Client: An arginine juts from a helix at the binding site of my target, a DUF6673 domain-containing protein. I want to understand what a minibinder needs on the surface around it.

The target sequence is: MELIINDVKLEGDLMDADFMEKFEQSMIKMRDTAQAKKRENFPTAAANYRAQCEVVNVCFDEIFGSGTADRLFHGKMNVMEHLKAIEKVSEWAASERKTLNDFTNRYTQRQQAATRQMQTAQFVSQQHGHGKGKRH

The 86-residue starting binder is: SKELLAYLKKAKSELEERVDNVKDDHDIVDIFLKAFWRFNLFYVPSDEVRDALNRIEDSALRNGELTKEEVEEAISLLQEIIEDLA

Folding the sequences together gives this model.
Amino acid sequence: MELIINDVKLEGDLMDADFMEKFEQSMIKMRDTAQAKKRENFPTAAANYRAQCEVVNVCFDEIFGSGTADRLFHGKMNVMEHLKAIEKVSEWAASERKTLNDFTNRYTQRQQAATRQMQTAQFVSQQHGHGKGKRH
Amino acid sequence: SKELLAYLKKAKSELEERVDNVKDDHDIVDIFLKAFWRFNLFYVPSDEVRDALNRIEDSALRNGELTKEEVEEAISLLQEIIEDLA
């Protein structure tokens, strides 16, 4: 699945261990920092919005590289635009993990089918030779 | 605040519709994470509720899926937030 936010294509490989670690750590850091900032009292709503948007900007730059937040937002500090960008990253991450799970499930199903065919063949051979069968 | 309450009620309802099909329902993680980030920007729950939701988000981020038990817990936690906001 391509990750496109505000007409900007972002590149990342959640199947790569180093990238996944950076992604996971940056997303958790963003969450924890945003929650800590909410415990602070800001003098205005605007100061709060800027603080929250900056937390998100740092996260995007950490995951996708320096200058990413500037390309996405052009210096605008709009809480809803930043929220929508996080939602798209979350959708992308969920979609990439679903692709891996679907691949793994098909591989596991093929291995289980092959094992059952081998066990059936062994059972028939053992039964004809008066051999050992699990249930005859 | 009124918009947040409506959003959380919808998200809770969507999770409730899907909780019995967790292994086959690929939208659960997305529904949870969108609801999580929506309230995370606008609402401060109790430390207990926050910490529990953060554990579920950790699981969603690390595993890309949630267990039925985690979805049931998320539903309960969202209900607590909804009651607090009402």

Consultant: That is target R31. The binder's second and third helices cover it and reach across to target M80, L83 and E87. Every structure and binding effect here is computed, and none of these binders has been made or assayed. Each mutant faces the incumbent, meaning the best design so far.

Client: Could the binder replacement R38V boost affinity for the target?

Consultant: No, predicted binding falls sharply. In helix 2, binder R38 rests against target L83 and forms a salt bridge with E87. With valine, the binder has no reliable placement, plausibly because a short, neutral side chain cannot supply that bridge.

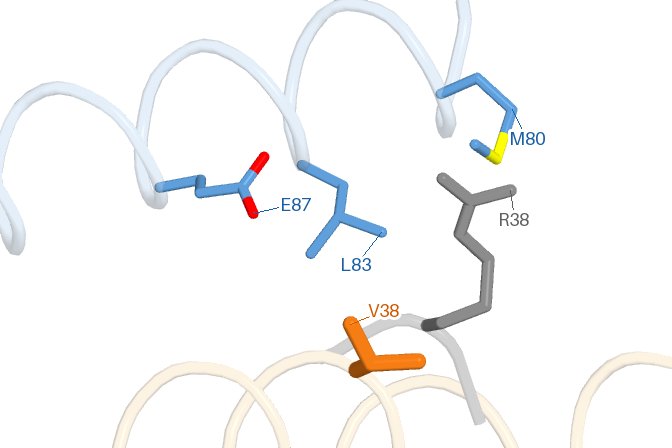
R38V beside target M80, L83 and E87, with the old side chain gray, the new one orange and target residues blue. Throughout, dashed lines are the polar contacts of just the one model drawn; the description keeps to bonds found in a majority of the models.

Client: Does R50F make the association less stable?

Consultant: Yes, it is predicted to be far less stable. Binder R50, in helix 3, lies against target Q35 and near the positive R39. Phenylalanine removes that potential repulsion, yet no convincing complex emerges. Arginine's flexible, polar side chain may be worth the awkward charge.

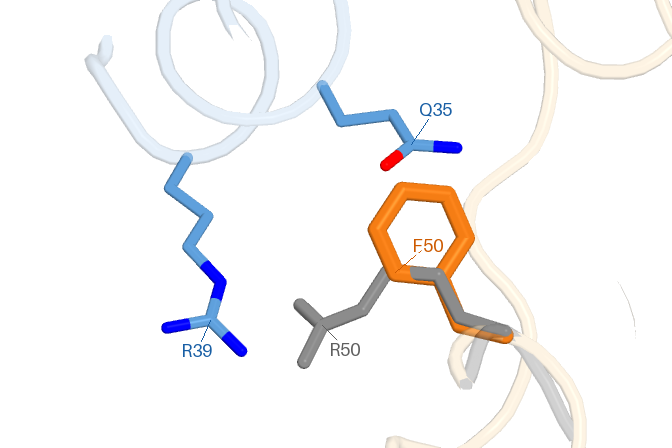
R50F laid onto the earlier design's pose, with target Q35 and R39.

Client: I would value your view on F42R: does it make the binder stick better?

Consultant: No, expected binding is much worse. Binder F42, in helix 2, covers target M80 and L83, while the mutant's position is uncertain. Those greasy side chains probably offer a charge nothing in return for the water it must shed.

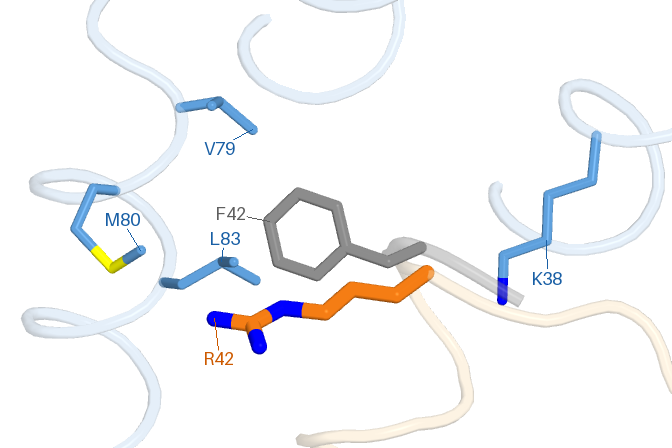
F42R with target K38, V79, M80 and L83.

Client: True or false: the F36R mutant would outperform the incumbent.

Consultant: False, the prediction is a tie, so F36 stays. This helix 2 ring leans on target R31, and the replacement puts two positive charges together instead. Binder N40 and L61 lose backbone hydrogen bonds, but binder H26 gains contact with target N101, and binder V44 with target Q35, which may compensate.

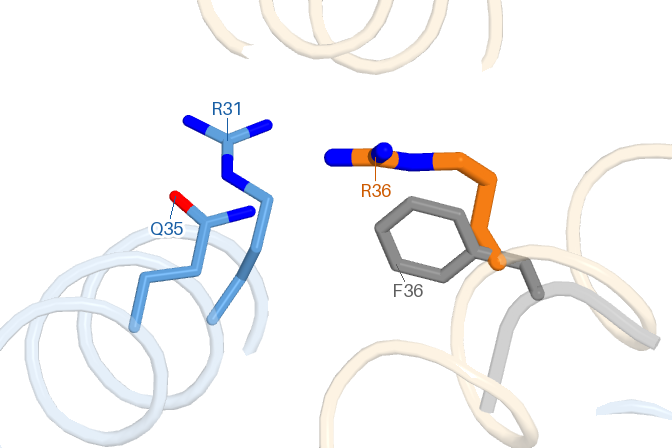
F36R near target R31 and Q35.

Client: Could N40T strengthen binding?

Consultant: Yes, the predicted gain is large, and this mutant becomes the incumbent. Binder N40, in helix 2, hydrogen-bonds to target Q35 and has a backbone hydrogen bond with target K38. Threonine gives up both and simply nestles against Q35. Binder L41 also loses its bond to K38, while binder D30 meets target E91. A compact, branched side chain may fit here better than an amide, whose hydrogen bonds must compete with water.

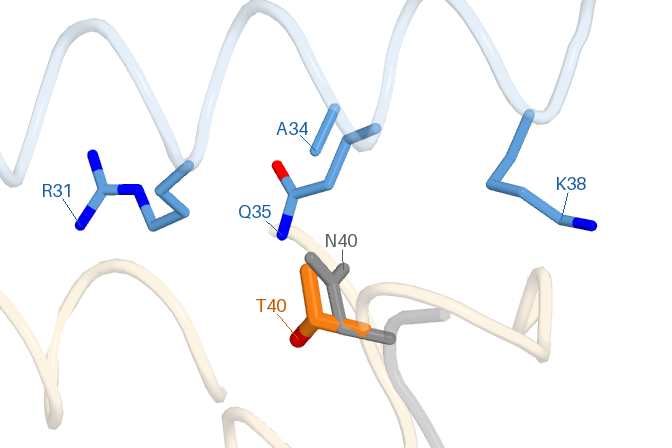
N40T among target R31, A34, Q35 and K38.

Client: With T40 carried forward, does R50Y destabilize the complex?

Consultant: Yes, severely, according to the prediction. Where binder R50 lies along target Q35, tyrosine yields no dependable binding arrangement. Its hydroxyl does not rescue the ring, suggesting that rigid aromatics suit this polar spot poorly.

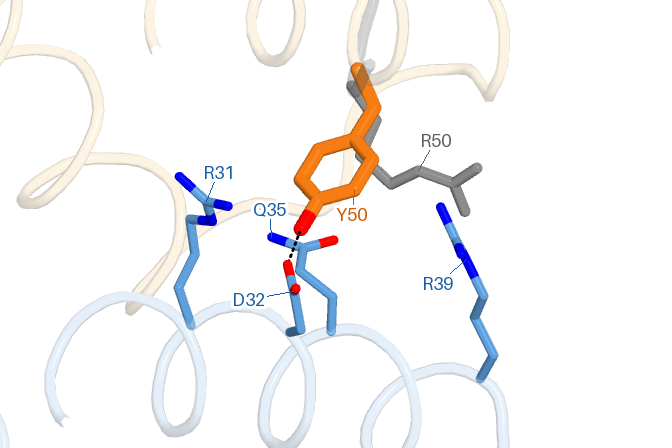
R50Y with target R31, D32, Q35 and R39.

Client: In your view, does L41E give the binder a better grip?

Consultant: No, computed binding is far weaker. Binder L41 touches target L83 from helix 2, and the glutamate mutant cannot be placed with confidence. The likely cost is burying an acid against a hydrophobic neighbor.

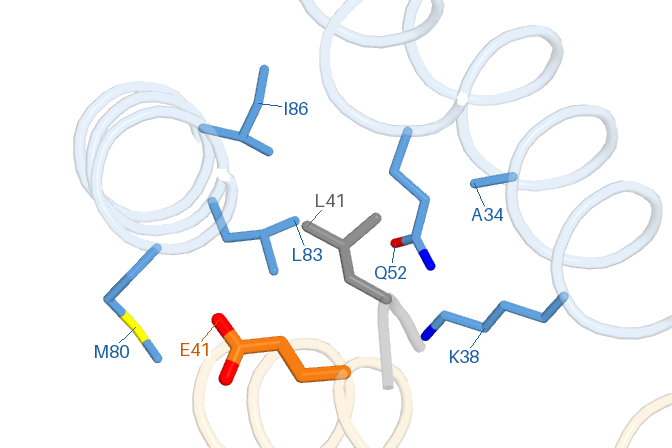
L41E amid target A34, K38, Q52, M80, L83 and I86.

Client: True or false: R38K would beat the incumbent.

Consultant: False, it is predicted to fall far behind. Lysine keeps the charge, but no trustworthy pose shows it taking over the contacts with target L83 and E87. Arginine's reach and flat guanidinium group, which can donate paired hydrogen bonds, may matter as well.

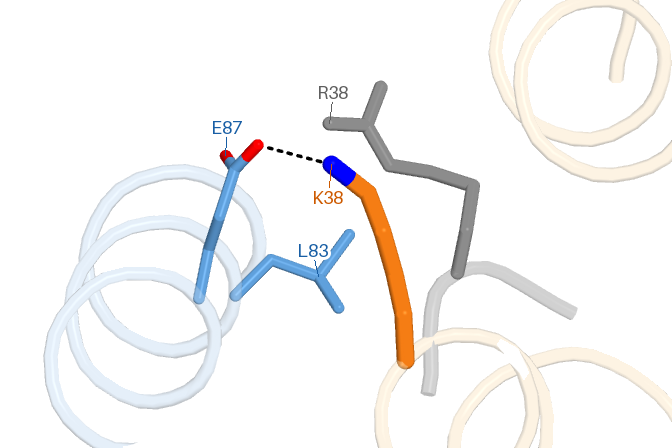
R38K next to target L83 and E87.

Client: Could F36D raise affinity?

Consultant: No, expected affinity drops steeply. An acid might seem a natural partner for target R31, but the ring's packing is gone and the complex becomes ill defined. Since arginine is tolerated here in the starting design, I suspect the position needs a sizeable, helix-friendly side chain, and aspartate is neither.

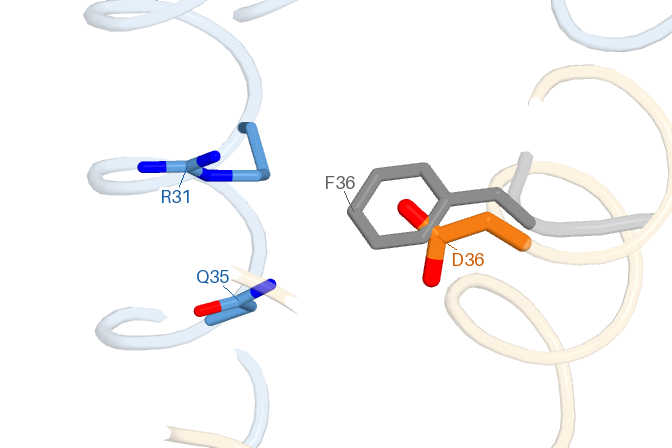
F36D alongside target R31 and Q35.

Client: Does F42Q loosen the association?

Consultant: Yes, the modelled association is much weaker. In the incumbent, F42 spans target V79, M80 and L83, whereas glutamine only grazes target K38 and L83. Binder D30 and L61 lose some packing too. Together with F42R, this points to a patch that wants a hydrophobic cover.

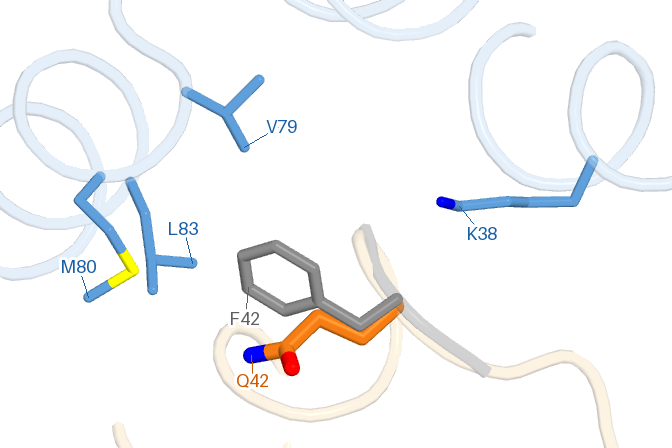
F42Q beside target K38, V79, M80 and L83.

Client: What is your reading of R38E: does the binder hold on better?

Consultant: No, it is predicted to hold far less well. Glutamate still touches target L83, but the salt bridge with target E87 becomes a meeting of two negative charges, presumably repulsive. Binder L61 also loses its contacts with target M27, I28 and R97.

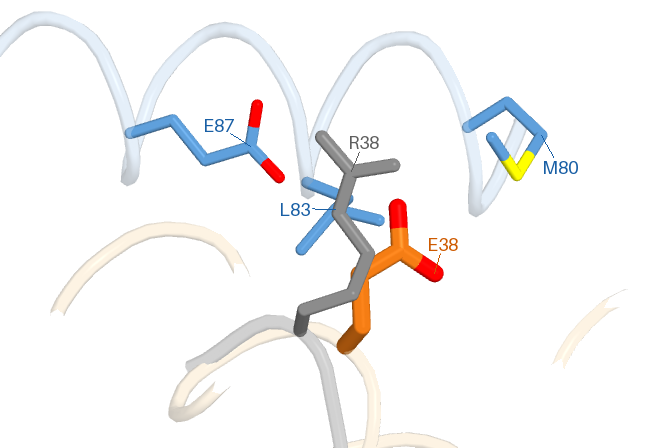
R38E with target M80, L83 and E87.

Client: True or false: W37Q would outdo the incumbent.

Consultant: False, it should underperform by a wide margin in predicted binding. From helix 2, binder W37 contacts target M27, M30, R31 and I86, bridging two helices. Glutamine trades all that for a hydrogen bond to target S90, and nearby contacts rearrange. An amide probably cannot replace the indole's broad nonpolar face.

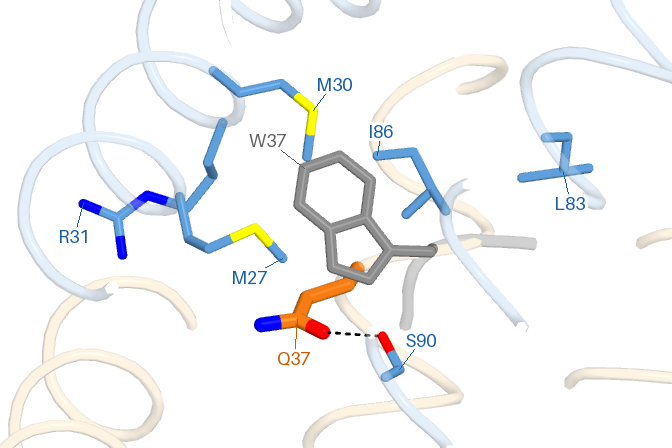
W37Q among target M27, M30, R31, L83, I86 and S90.

Client: Could V44P tighten binding?

Consultant: No, predicted binding stays level, and V44 is retained. This binder loop residue touches target K38 and R39, while proline keeps only K38. Elsewhere, binder L41 regains its backbone hydrogen bond and binder K34 loses packing against target E91. The loop seems to accommodate proline's rigidity without profiting from it.

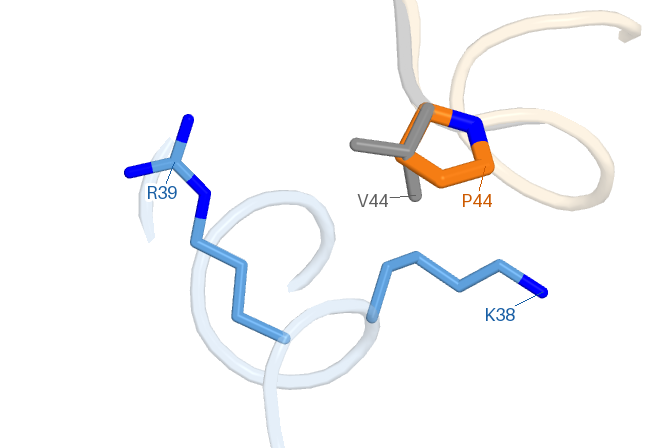
V44P near target K38 and R39.

Client: Does A60Q make the complex less stable?

Consultant: No, it is predicted to be far more stable, so Q60 joins T40 in the incumbent. Binder A60, in helix 3, has a backbone hydrogen bond with target R97, whereas glutamine has no persistent target contact. Binder L61 gains packing against target E24, but the salt bridges from binder K34 to target E91 and binder R62 to target E24 disappear. These contacts do not explain the gain.

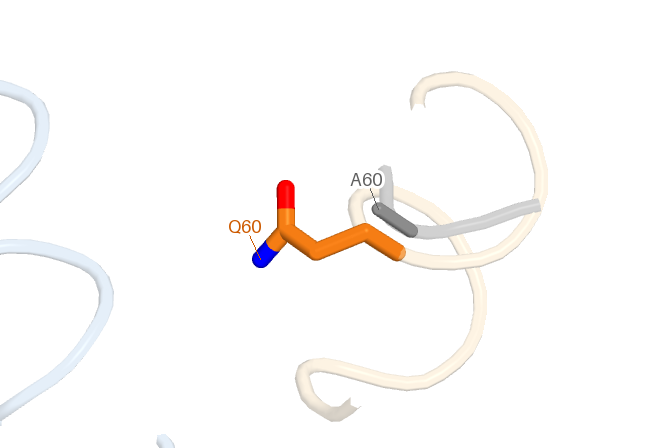
A60Q, with no target residue close enough to be drawn.

Client: Would you say E57H helps the binder stick?

Consultant: Yes, predicted binding improves, and H57 is carried forward. By now binder E57, in helix 3, only brushes target R31. Histidine both lies against that arginine and hydrogen-bonds to it, while binder H26 gains a hydrogen bond to target K98. A close-fitting polar ring may offer more than a loosely engaged opposite charge.

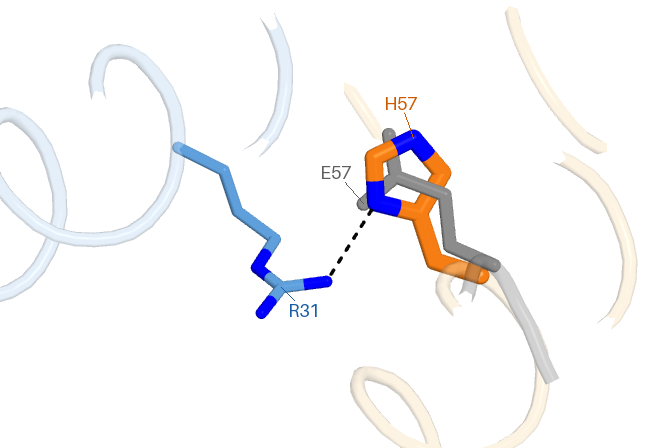
E57H beside target R31.

Client: True or false: N63Q would surpass this incumbent.

Consultant: False, the two are expected to bind about equally, so N63 remains. Either binder residue makes a backbone hydrogen bond with target N101, and the extra side-chain length appears to add nothing.

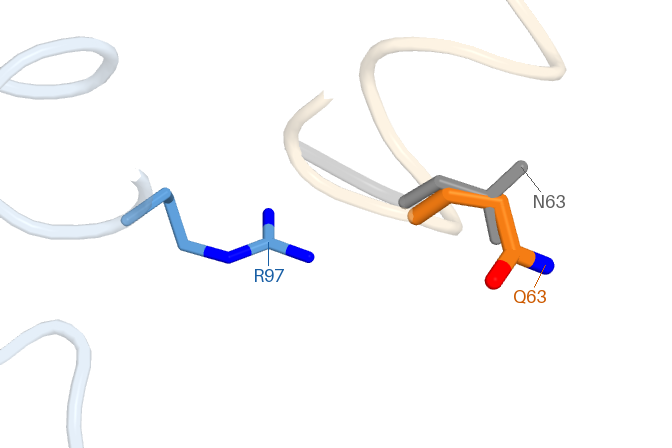
N63Q with target R97.

Client: Could Y43F increase affinity?

Consultant: No, computed affinity is about the same, and Y43 stays. Either ring in this binder loop only skims target K38, so the hydroxyl seems dispensable.

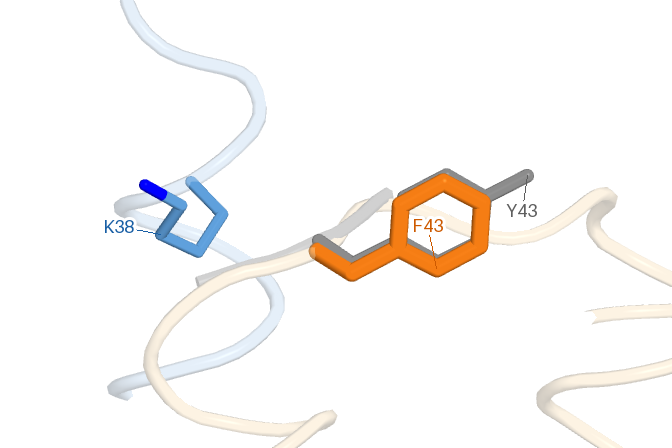
Y43F near target K38.

Client: Does N63D weaken the association?

Consultant: No, predicted stability hardly moves, and the incumbent stands. Aspartate preserves the backbone hydrogen bond with target N101 and adds packing and a salt bridge with target K134. That lysine lies near the chain's end, where mobility and water may make the pairing worth little.

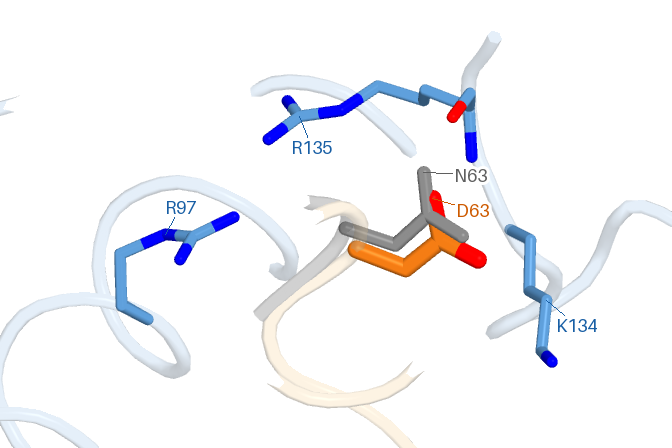
N63D with target R97, K134 and R135.

Client: How do you see L61A: does it make the binder stick better?

Consultant: No, expected binding is worse, so L61 is kept. This helix 3 leucine lies across target E24, M27 and I28. Alanine retains only the backbone hydrogen bond with target R97. Binder W37 gains a hydrogen bond to target S90, apparently too little to repay the lost packing.

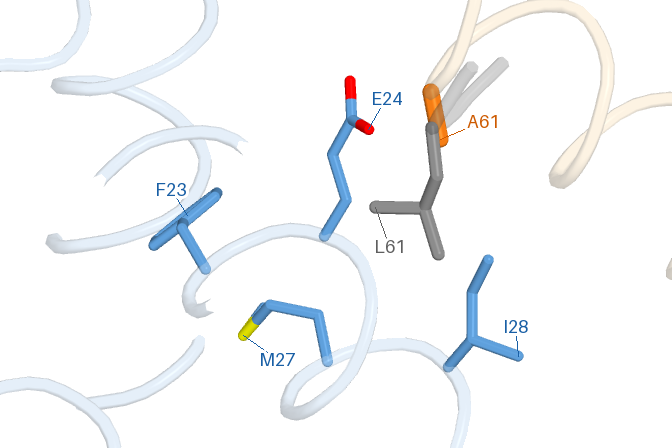
L61A beside target F23, E24, M27 and I28.

Client: Which design comes out best overall?

Consultant: The one carrying N40T, A60Q and E57H. It is predicted to bind far better than the start, with a confidently modelled interface.

Its sequence is: SKELLAYLKKAKSELEERVDNVKDDHDIVDIFLKAFWRFTLFYVPSDEVRDALNRIHDSQLRNGELTKEEVEEAISLLQEIIEDLA

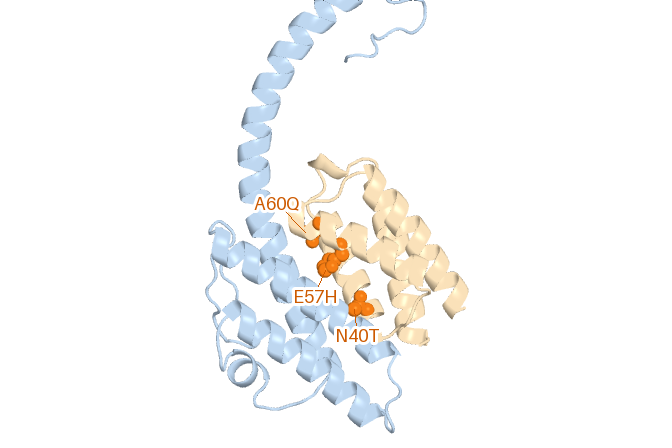
The whole final complex, with the target pale blue, the binder pale orange and side chains that differ from the start as orange spheres.

Client: So what does this target want from a binder?

Consultant: The predictions favor a hydrophobic core on helix 2: binder W37 against target M27, M30, R31 and I86, binder L41 against target L83, and binder F42 over target V79, M80 and L83. Beside them, binder position 38 calls for arginine to pair with target E87, and on helix 3, L61 supplies useful nonpolar bulk.

Around target R31 and Q35, they favor a large side chain at binder position 36, threonine at 40, arginine at 50 and histidine at 57. Glutamine is preferred at 60 for reasons the contacts leave open, while 43, 44 and 63 tolerate the replacements discussed.

They argue against polar or charged replacements at binder positions 37, 41 and 42, even lysine at 38, aspartate at 36, phenylalanine or tyrosine at 50, and trimming 61 to alanine. On this surface, an added hydrogen bond or salt bridge alone is a poor guide to better predicted binding, especially when it costs hydrophobic packing.